# Charge Beside Grease: Fitting a Nanobody to a Mixed Helical Surface

## The target surface

Some protein surfaces ask for one kind of chemistry. This one asks for two, side by side. Acidic side chains and a few lysines lie next to a nonpolar patch on neighbouring helices, with a small polar loop at the edge. A binder has to pair charges and bury greasy side chains within a few residues of each other, and a side chain that suits one part may clash with the next.

The target is deoxyguanosinetriphosphate triphosphohydrolase from Escherichia coli, an enzyme that splits dGTP into deoxyguanosine and triphosphate. The sequence shown may be one domain of it.

Target: MFSHPDVEQLELQGYRVISGLLEIYRPLLSLSLSDFTELVEKERVKRFPIESRLFHKLSTRHRLAYVEAVSKLPSDSPEFPLWEYYYRCRLLQDYISGMTDLYAWDEYRRLMAVEQ

The binder is a nanobody, which meets its target mainly through three loops: CDR1, CDR2 and CDR3.

Starting template: DVQLVESGGGSVQAGGSLRLSCAASGKNLENRTMGWFRQAPGKEREGVAAGRAITGSTYYADSVKGRFTVSLDNAENTVYLQMNSLKPEDTALYYCAAGSILRRINLRPEDYDYWGQGTQVTVSS

Computed backbone of the complex, before any changes:
């Protein structure tokens, strides 16, 4: 529609926060199918302490939606790992995009401060 | 690591009822598919019923639909099989098993990773 300098700045700040949160949560995407499956089933896996903490921050509703989507896939399909990974990405994307701007900004700041 | 211990087996007359229990040790049993299987002497192990606490999904073999009910108690970390209207054909060693919630719910033994020792059910005519 129309662009105002303040609106454009807020949009750029929002993009950076969302992108930063996606990078912070990326370790969940780096787990193999078998390791992420173990995390989903056990909710805490000692060999993956960072991933376990990140997993716990995901809401139960988003985790349930992921389980429902993946559990409907044909288990013997050679494409199962691809679709699981797609739904794993959707889990993170839906969780982060569902945050309010203020909540996302506060969460990003806390996670960046801990990593320093 | 899940350890599964079945109980509640026994002998009953045809038309009777039994309730099997499967106590699990370990964490997060609610995040698994729990299945009941049975094996009669000289026959292959066959799936009977399966359920998931987290989604509420259940699945039954055609031979037991309407007669058997699987239920899960997350607080007790226990899965049950209520068996009604029992027939002599239901005589078998019954096993509790646990598999992944990330697979479509099914009764294929190869999709279950953990197994109990079994409890005998005998139905006399």
């Amino acid at each position: 529609m129309f662009s105002h300098p303040d609106v454009e700045q807020l949009e750029l700040q929002g993009y950076r926060v969302i992108s930063g949160l996606l990078e912070i949560y990326r370790p969940l995407l780096s787990l193999s199918l078998s390791d992420f499956t173990e995390l989903v089933e056990k909710e805490r896996v000692k060999r993956f302490p960072i991933e376990s903490r990140l997993f716990h921050k995901l809401s139960t509703r988003h985790r349930l939606a992921y389980v429902e989507a993946v559990s409907k896939l044909p288990s013997d399909s050679p494409e199962f790992p691809l679709w699981e990974y797609y739904y794993r990405c959707r889990l993170l994307q839906d969780y982060i995009s569902g945050m309010t701007d203020l909540y996302a900004w506060d969460e990003y700041r806390r996670l960046m401060a801990v990593e320093q | 690591d899940v350890q599964l211990v079945e109980s509640g087996g026994g002998s009953v007359q045809a038309g009777g009822s039994l309730r099997l229990s499967c106590a699990a040790s370990g964490k997060n049993l609610e995040n698994r598919t729990m299945g009941w299987f049975r094996q009669a002497p000289g026959k292959e192990r066959e799936g009977v019923a399966a359920g998931r606490a987290i989604t509420g999904s259940t699945y039954y073999a055609d031979s037991v639909k309407g007669r058997f009910t699987v239920s899960l108690d997350n607080a007790e970390n226990t899965v049950y099989l209520q068996m009604n209207s029992l027939k002599p054909e239901d005589t078998a060693l019954y096993y509790c098993a646990a598999g992944s919630i990330l697979r479509r719910i099914n009764l294929r033994p190869e999709d279950y990773d953990y197994w109990g020792q079994g409890t005998q059910v005998t139905v006399s005519s």

Both the structures and the verdicts on binding here come from computation, not from experiment.

In the starting model, CDR1 covers the charged part of the site. The binder's N28 and N31 hydrogen-bond to the target's backbone at K42 and E41, and R32 forms a salt bridge with the target's E41. In CDR2, I54 packs against the target's L64. In CDR3, L102 sits among the target's T37, Y66, V67 and V70, I101 packs on V67, and R103 and R104 reach the loop around S75.

## Three loops at once

The first mutant carries N31F in CDR1, T55P in CDR2 and I101V in CDR3. In the template, N31 hydrogen-bonds to the target's E43 and to the backbone of E41. T55 lightly touches L64, V67 and E68, while I101 packs on V67. The mutant is expected to be a much weaker binder, so the template stays. The model finds no reliable placement for the new side chains. One likely factor is that phenylalanine cannot replace asparagine's hydrogen bonds beside two acids, but the three changes are not separated.

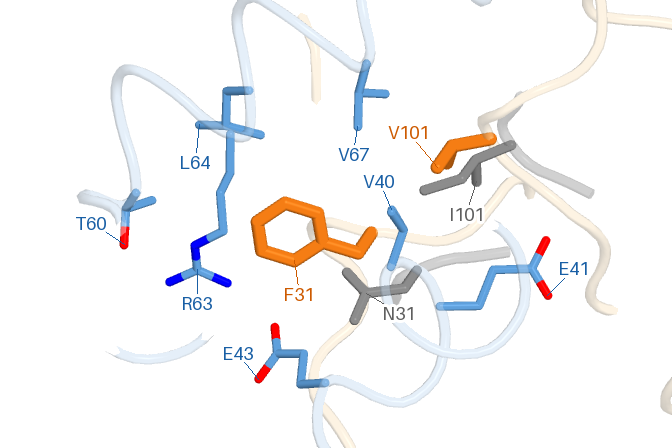
Close-up of N31F and I101V, with the old side chains in gray, the new ones in orange and the target's residues, including E41, E43, L64 and V67, in blue. Each close-up shows one of several predicted models, with close polar atoms joined by dashes; the text goes by what most predictions agree on, which may be fewer bonds.

The second mutant combines N28Q and R32W in CDR1 with L102I in CDR3. N28 hydrogen-bonds to the backbone of the target's K42, R32 pairs with E41, and L102 fills the nonpolar patch. Predicted binding is weaker, and the template is kept. Again the new contacts cannot be read with confidence. Tryptophan has no charge to offer E41, which may contribute, though the blame cannot be divided.

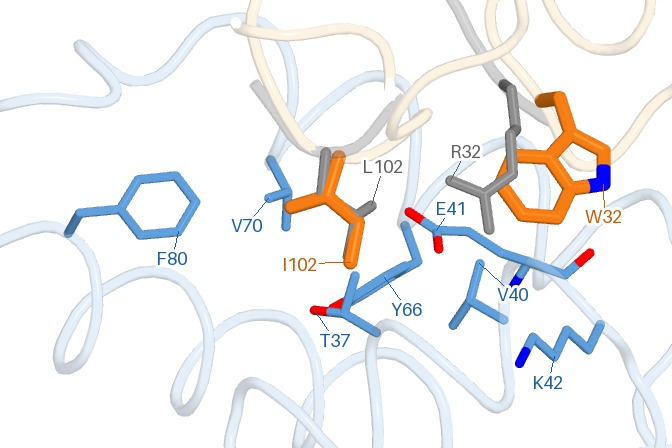
Close-up of L102I and R32W beside the target's E41, K42, Y66 and V70.

The third mutant has R52Y and T55N in CDR2, again with L102I in CDR3. R52 only grazes the target's S71, T55 makes light contacts with L64, V67 and E68, and L102 packs as before. This mutant is inferior by the score, by a wide margin, and the template does not change. No trustworthy pose emerges. Isoleucine is as greasy as leucine but shaped differently, so fit in the patch may matter; the CDR2 changes could equally be responsible.

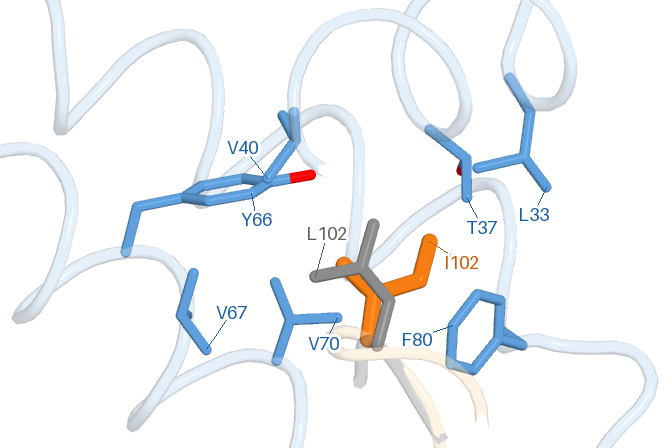
Close-up of L102I among the target's T37, Y66, V67 and V70.

## The lysine corner and the serine loop

The next mutant brings together K27E in CDR1 with S100N and R103H in CDR3. K27 has no steady contact with the target, S100 hydrogen-bonds to the target's E41, and R103 packs on S75. The combination is predicted to be helpful, and strongly so: it becomes the new template.

E27 now packs on the target's K42 and forms a salt bridge with it. N100 only brushes T37 and E41, and H103 packs on S75 and F80. Elsewhere, R32 and I101 pack on E41, and I101's own backbone hydrogen-bonds to it. N28 loses its bond to the backbone of K42, R104 loses one to S71, and E30 no longer sits close to the like-charged E43. A negative charge facing K42 is a plausible source of benefit, but the three changes arrive together and none can take the credit alone.

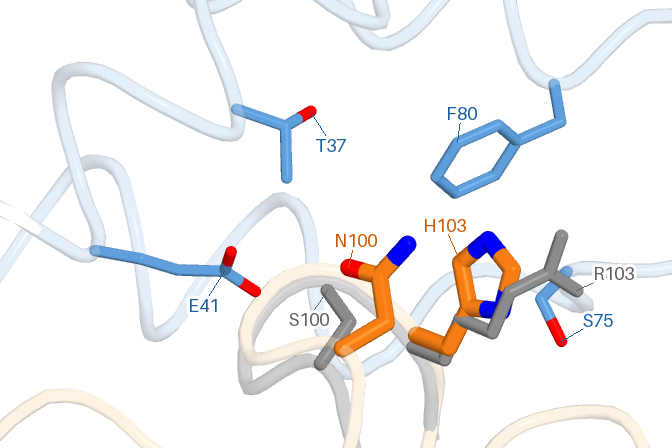
Close-up of R103H and S100N near the target's T37, E41, S75 and F80.

## The middle and far end of CDR3

L102F is made alone, in the middle of CDR3, where L102 packs on the target's T37, Y66 and V70. Predicted binding is sharply reduced, and the template stands. The ring has no dependable placement in the model. Phenylalanine is nonpolar too, so greasiness is not the issue; its larger size may be.

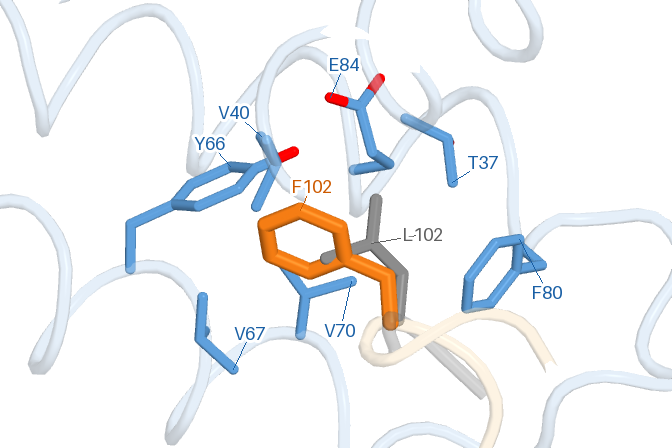
Close-up of L102F laid onto the earlier design's pose, with the target's T37, Y66 and V70 among the residues drawn.

D111S is a single change near the far end of CDR3. D111 itself scarcely reaches the target's S75, while its neighbour R108 hydrogen-bonds to that serine. The mutant is expected to be a far weaker binder and is not carried forward. S111 has no steady contact with the target, and R108 loses its bond to S75. Removing the negative charge may disturb the loop, but the lost contacts are too few to explain so large a drop.

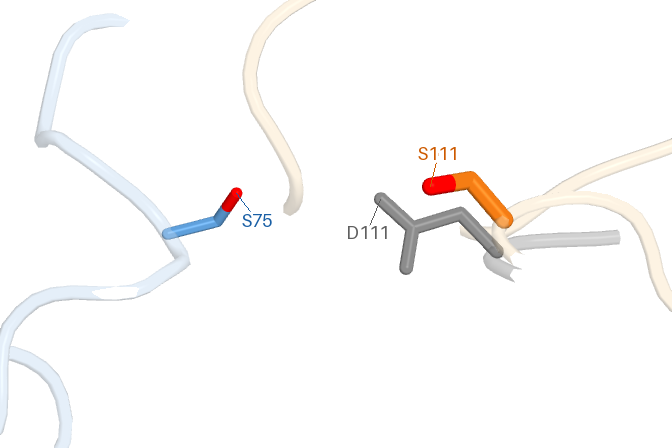
Close-up of D111S near the target's S75.

R108Y tests that neighbour directly, replacing the arginine that hydrogen-bonds to the target's S75. It is predicted to be harmful, to a large degree, and the template remains. The model does not settle on a position for the tyrosine. An aromatic ring replaces a long, charged side chain, which may not suit this polar loop.

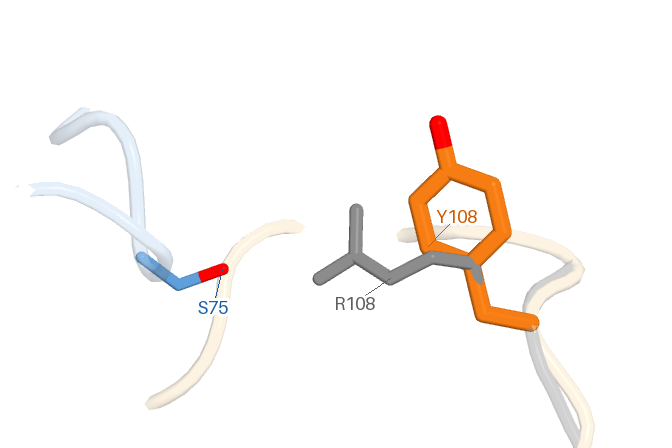
Close-up of R108Y laid onto the earlier design's pose, near the target's S75.

## Around L102 and its charged neighbours

The next mutant joins E27Q in CDR1 to H103Q and R108S in CDR3. E27 holds its salt bridge with the target's K42, H103 packs on S75 and F80, and R108 hydrogen-bonds to S75. By the score, the mutant is far inferior, so the template keeps all three residues. No firm contacts can be assigned to the replacements. Glutamine is close to glutamate in size but uncharged, so losing the attraction to K42 may be part of the cost, alongside the other two changes.

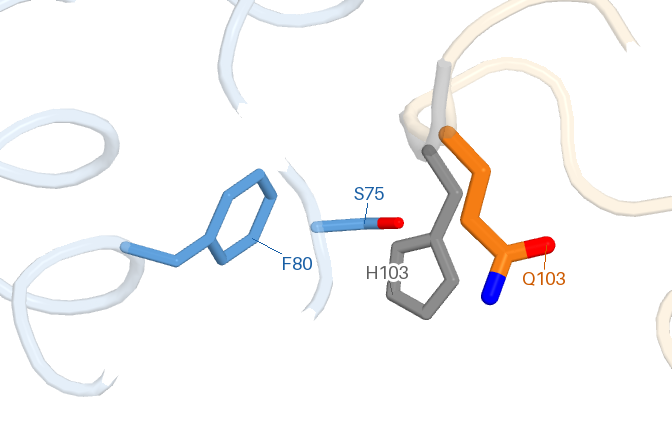
Close-up of H103Q beside the target's S75 and F80.

L102Q returns to the middle of CDR3, where leucine touches the target's T37, Y66 and V70. Predicted binding is much weaker, and leucine stays. The glutamine cannot be placed confidently. Here polarity is the likely problem: an amide gains little from nonpolar neighbours.

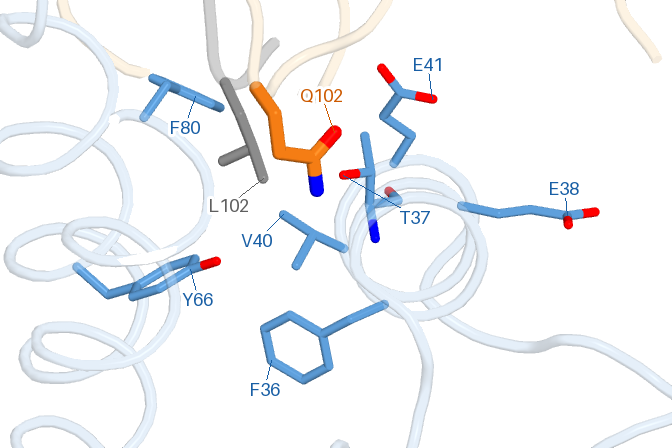
Close-up of L102Q laid onto the earlier design's pose, with the target's T37, E41 and Y66 among the residues drawn.

R32Y changes the CDR1 arginine that packs on the target's E41 and forms a salt bridge with it. The mutant is expected to bind far less tightly, and R32 is retained. The tyrosine's contacts are uncertain in the model. Like tryptophan, it lacks the positive charge that would answer E41, a plausible reason for the loss.

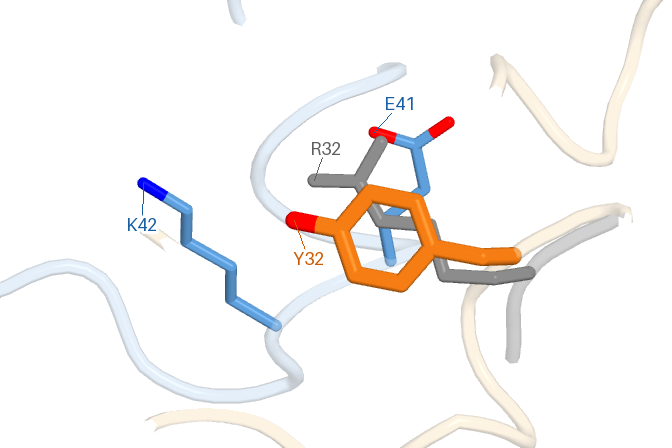
Close-up of R32Y laid onto the earlier design's pose, beside the target's E41 and K42.

## CDR2 and the inside of CDR1

A mutant spanning all three loops has N31M, I54P and L102R. N31 packs on the target's E41 and E43 and hydrogen-bonds to E43; I54 packs on L64 and V67; L102 occupies the nonpolar patch. The mutant is predicted to be severely harmful, and the template is unchanged. None of the new side chains finds a reliable pose. A charged arginine among greasy residues is one likely cost, though it cannot be isolated here.

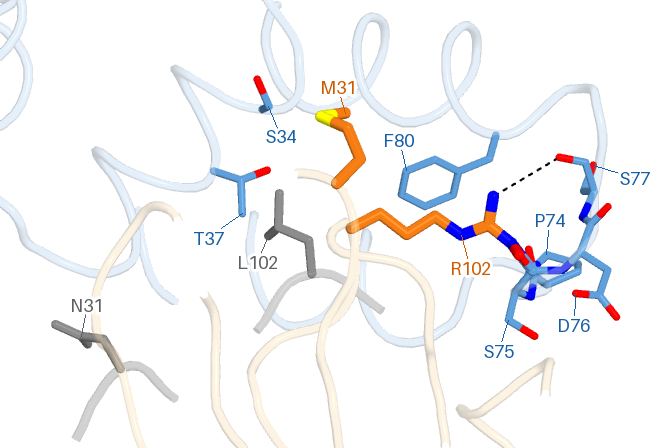
Close-up of L102R and N31M, with the target's T37, S75 and F80 among the residues drawn.

I54Y is a lone change in CDR2, where I54 packs on the target's L64 and V67. It is much inferior by the score, and isoleucine remains. Where the tyrosine would rest is unclear. It is larger and carries a polar hydroxyl, either of which may suit this nonpolar spot poorly.

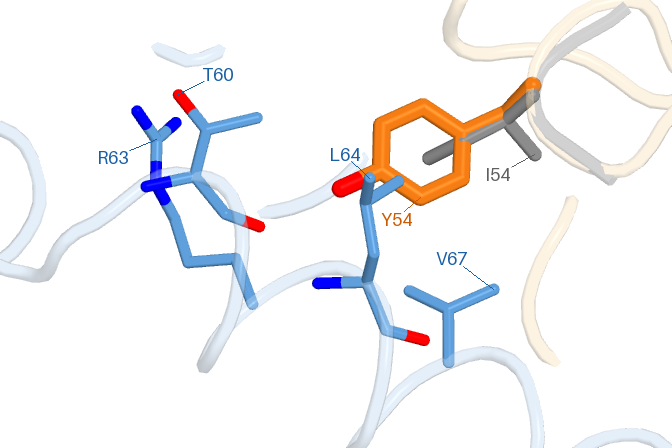
Close-up of I54Y laid onto the earlier design's pose, near the target's L64 and V67.

M34F lies in CDR1 but at a residue with no steady contact with the target. Predicted binding is improved, and F34 joins the template. F34 does not touch the target either. Elsewhere, I101 gains packing on V40, while R108 loses its hydrogen bond to S75. Any benefit would have to be indirect, and the contacts do not fully explain it. The result also suggests that R108's bond to S75 is not essential in itself.

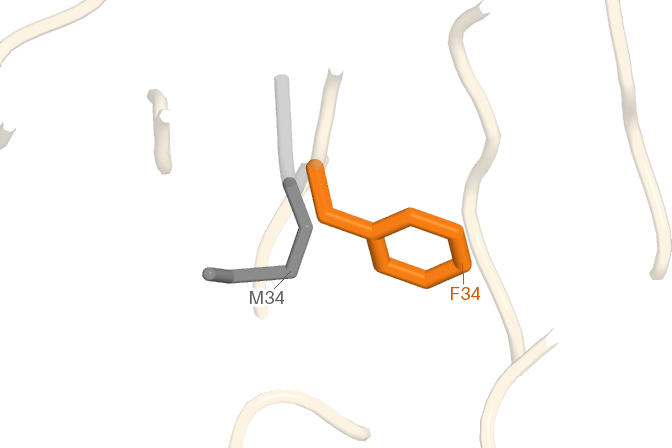
Close-up of M34F, with no target residue close enough to be drawn.

I54M revisits CDR2, where I54 packs on the target's L64 and V67. The mutant is expected to be a stronger binder and becomes the template. M54 keeps its packing on V67 but not on L64, and the salt bridge between E27 and the target's K42 registers in this model. Methionine stays nonpolar, which fits the site, but the contacts alone do not show why it should surpass isoleucine.

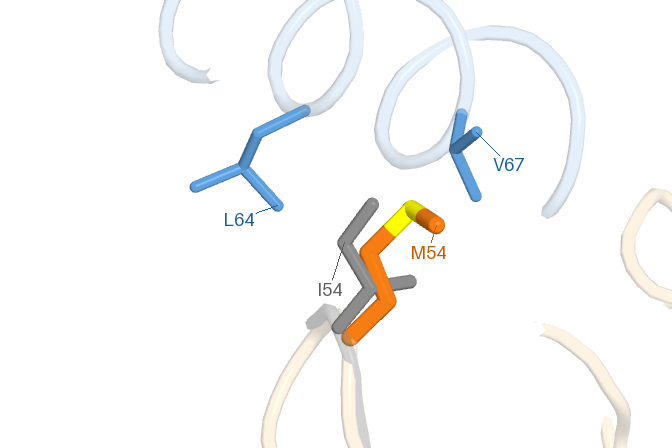
Close-up of I54M beside the target's L64 and V67.

## The tip of CDR3

The next mutant pairs M54L in CDR2 with N100H and I101T in CDR3. M54 packs on the target's V67, and N100 brushes T37 and E41. I101 packs on V40, E41 and V67, and its backbone hydrogen-bonds to E41. Predicted binding falls steeply, and the template holds. The new contacts remain unresolved. Threonine is smaller and more polar than isoleucine, which may weaken the packing, but the changes are not tested apart.

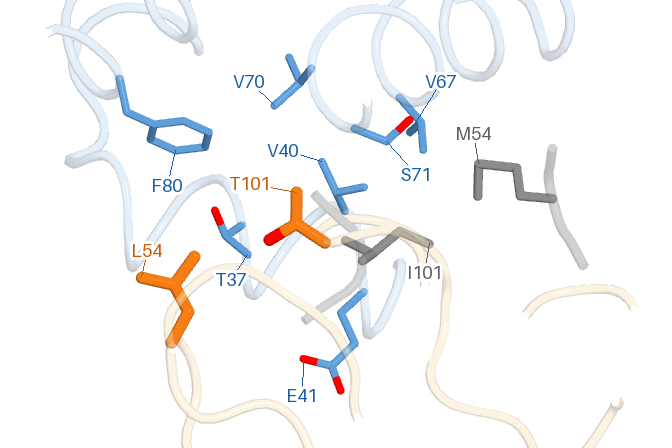
Close-up of I101T and M54L, with the target's V40, E41 and V67 among the residues drawn.

I101K isolates position 101, with the same packing and backbone bond at stake. It is predicted to be very harmful, so isoleucine is kept. No secure pose appears for the lysine. Although E41 is close by, a charged side chain probably sits badly against V40 and V67.

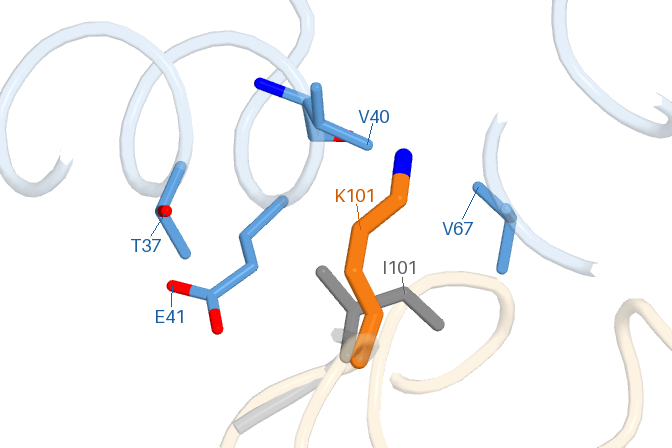
Close-up of I101K laid onto the earlier design's pose, near the target's V40, E41 and V67.

N100G removes the side chain that lightly touches the target's T37 and E41. The mutant is a much weaker binder by prediction, and N100 stays. The model gives no clear contacts for the glycine. The asparagine's own contacts are too slight to account for a drop of this size.

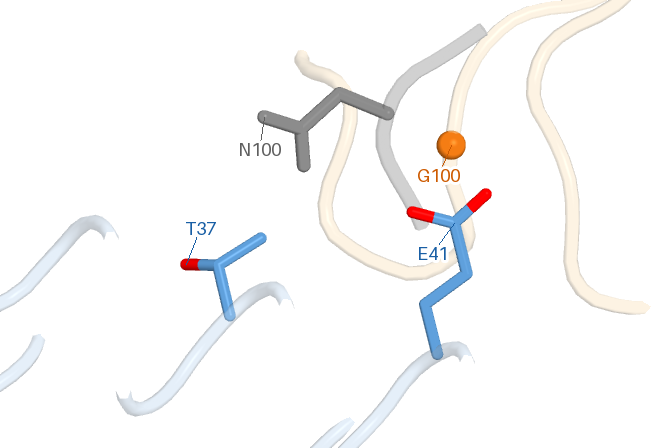
Close-up of N100G near the target's T37 and E41.

The overall best design is therefore the template carrying K27E, M34F, I54M, S100N and R103H. It is predicted to bind much more strongly than the starting design.

Final design: DVQLVESGGGSVQAGGSLRLSCAASGENLENRTFGWFRQAPGKEREGVAAGRAMTGSTYYADSVKGRFTVSLDNAENTVYLQMNSLKPEDTALYYCAAGNILHRINLRPEDYDYWGQGTQVTVSS

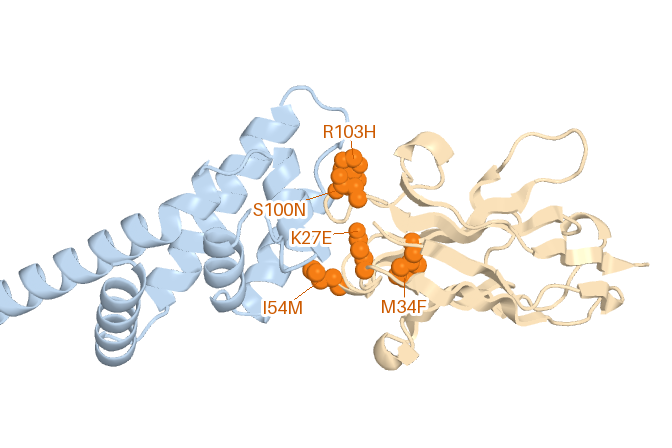
The whole final complex, with the target in pale blue, the binder in pale orange and the side chains that differ from the start as orange spheres.

## What this target wants from a binder

The predictions favor matching each part of the surface with its own chemistry. In CDR1, they favor a positive charge at R32 facing the target's E41; tyrosine there is costly on its own. A negative charge at position 27 suits K42, though it was only tested alongside other changes. N31 offers hydrogen bonds to E43 and the backbone of E41, and its replacements were likewise never tested alone.

The nonpolar patch favors leucine at 102, where both a bulkier ring and a polar amide are predicted to do badly. It favors isoleucine at 101, where lysine is costly, and a flexible nonpolar side chain at 54, with methionine ahead of isoleucine and tyrosine well behind.

Near the serine loop, H103 packs on S75, but its own share of the gain is unknown. R104 hydrogen-bonds to the backbone of K72 and, through its own backbone, to S75; it was never varied. R108, D111 and N100 are best left alone, even though their contacts do not explain why. F34 is a reminder that a residue out of the target's reach can still matter.

What to avoid, on these predictions, is charge or polarity in the greasy patch, extra bulk at 54 and 102, and the loss of the charge that answers E41.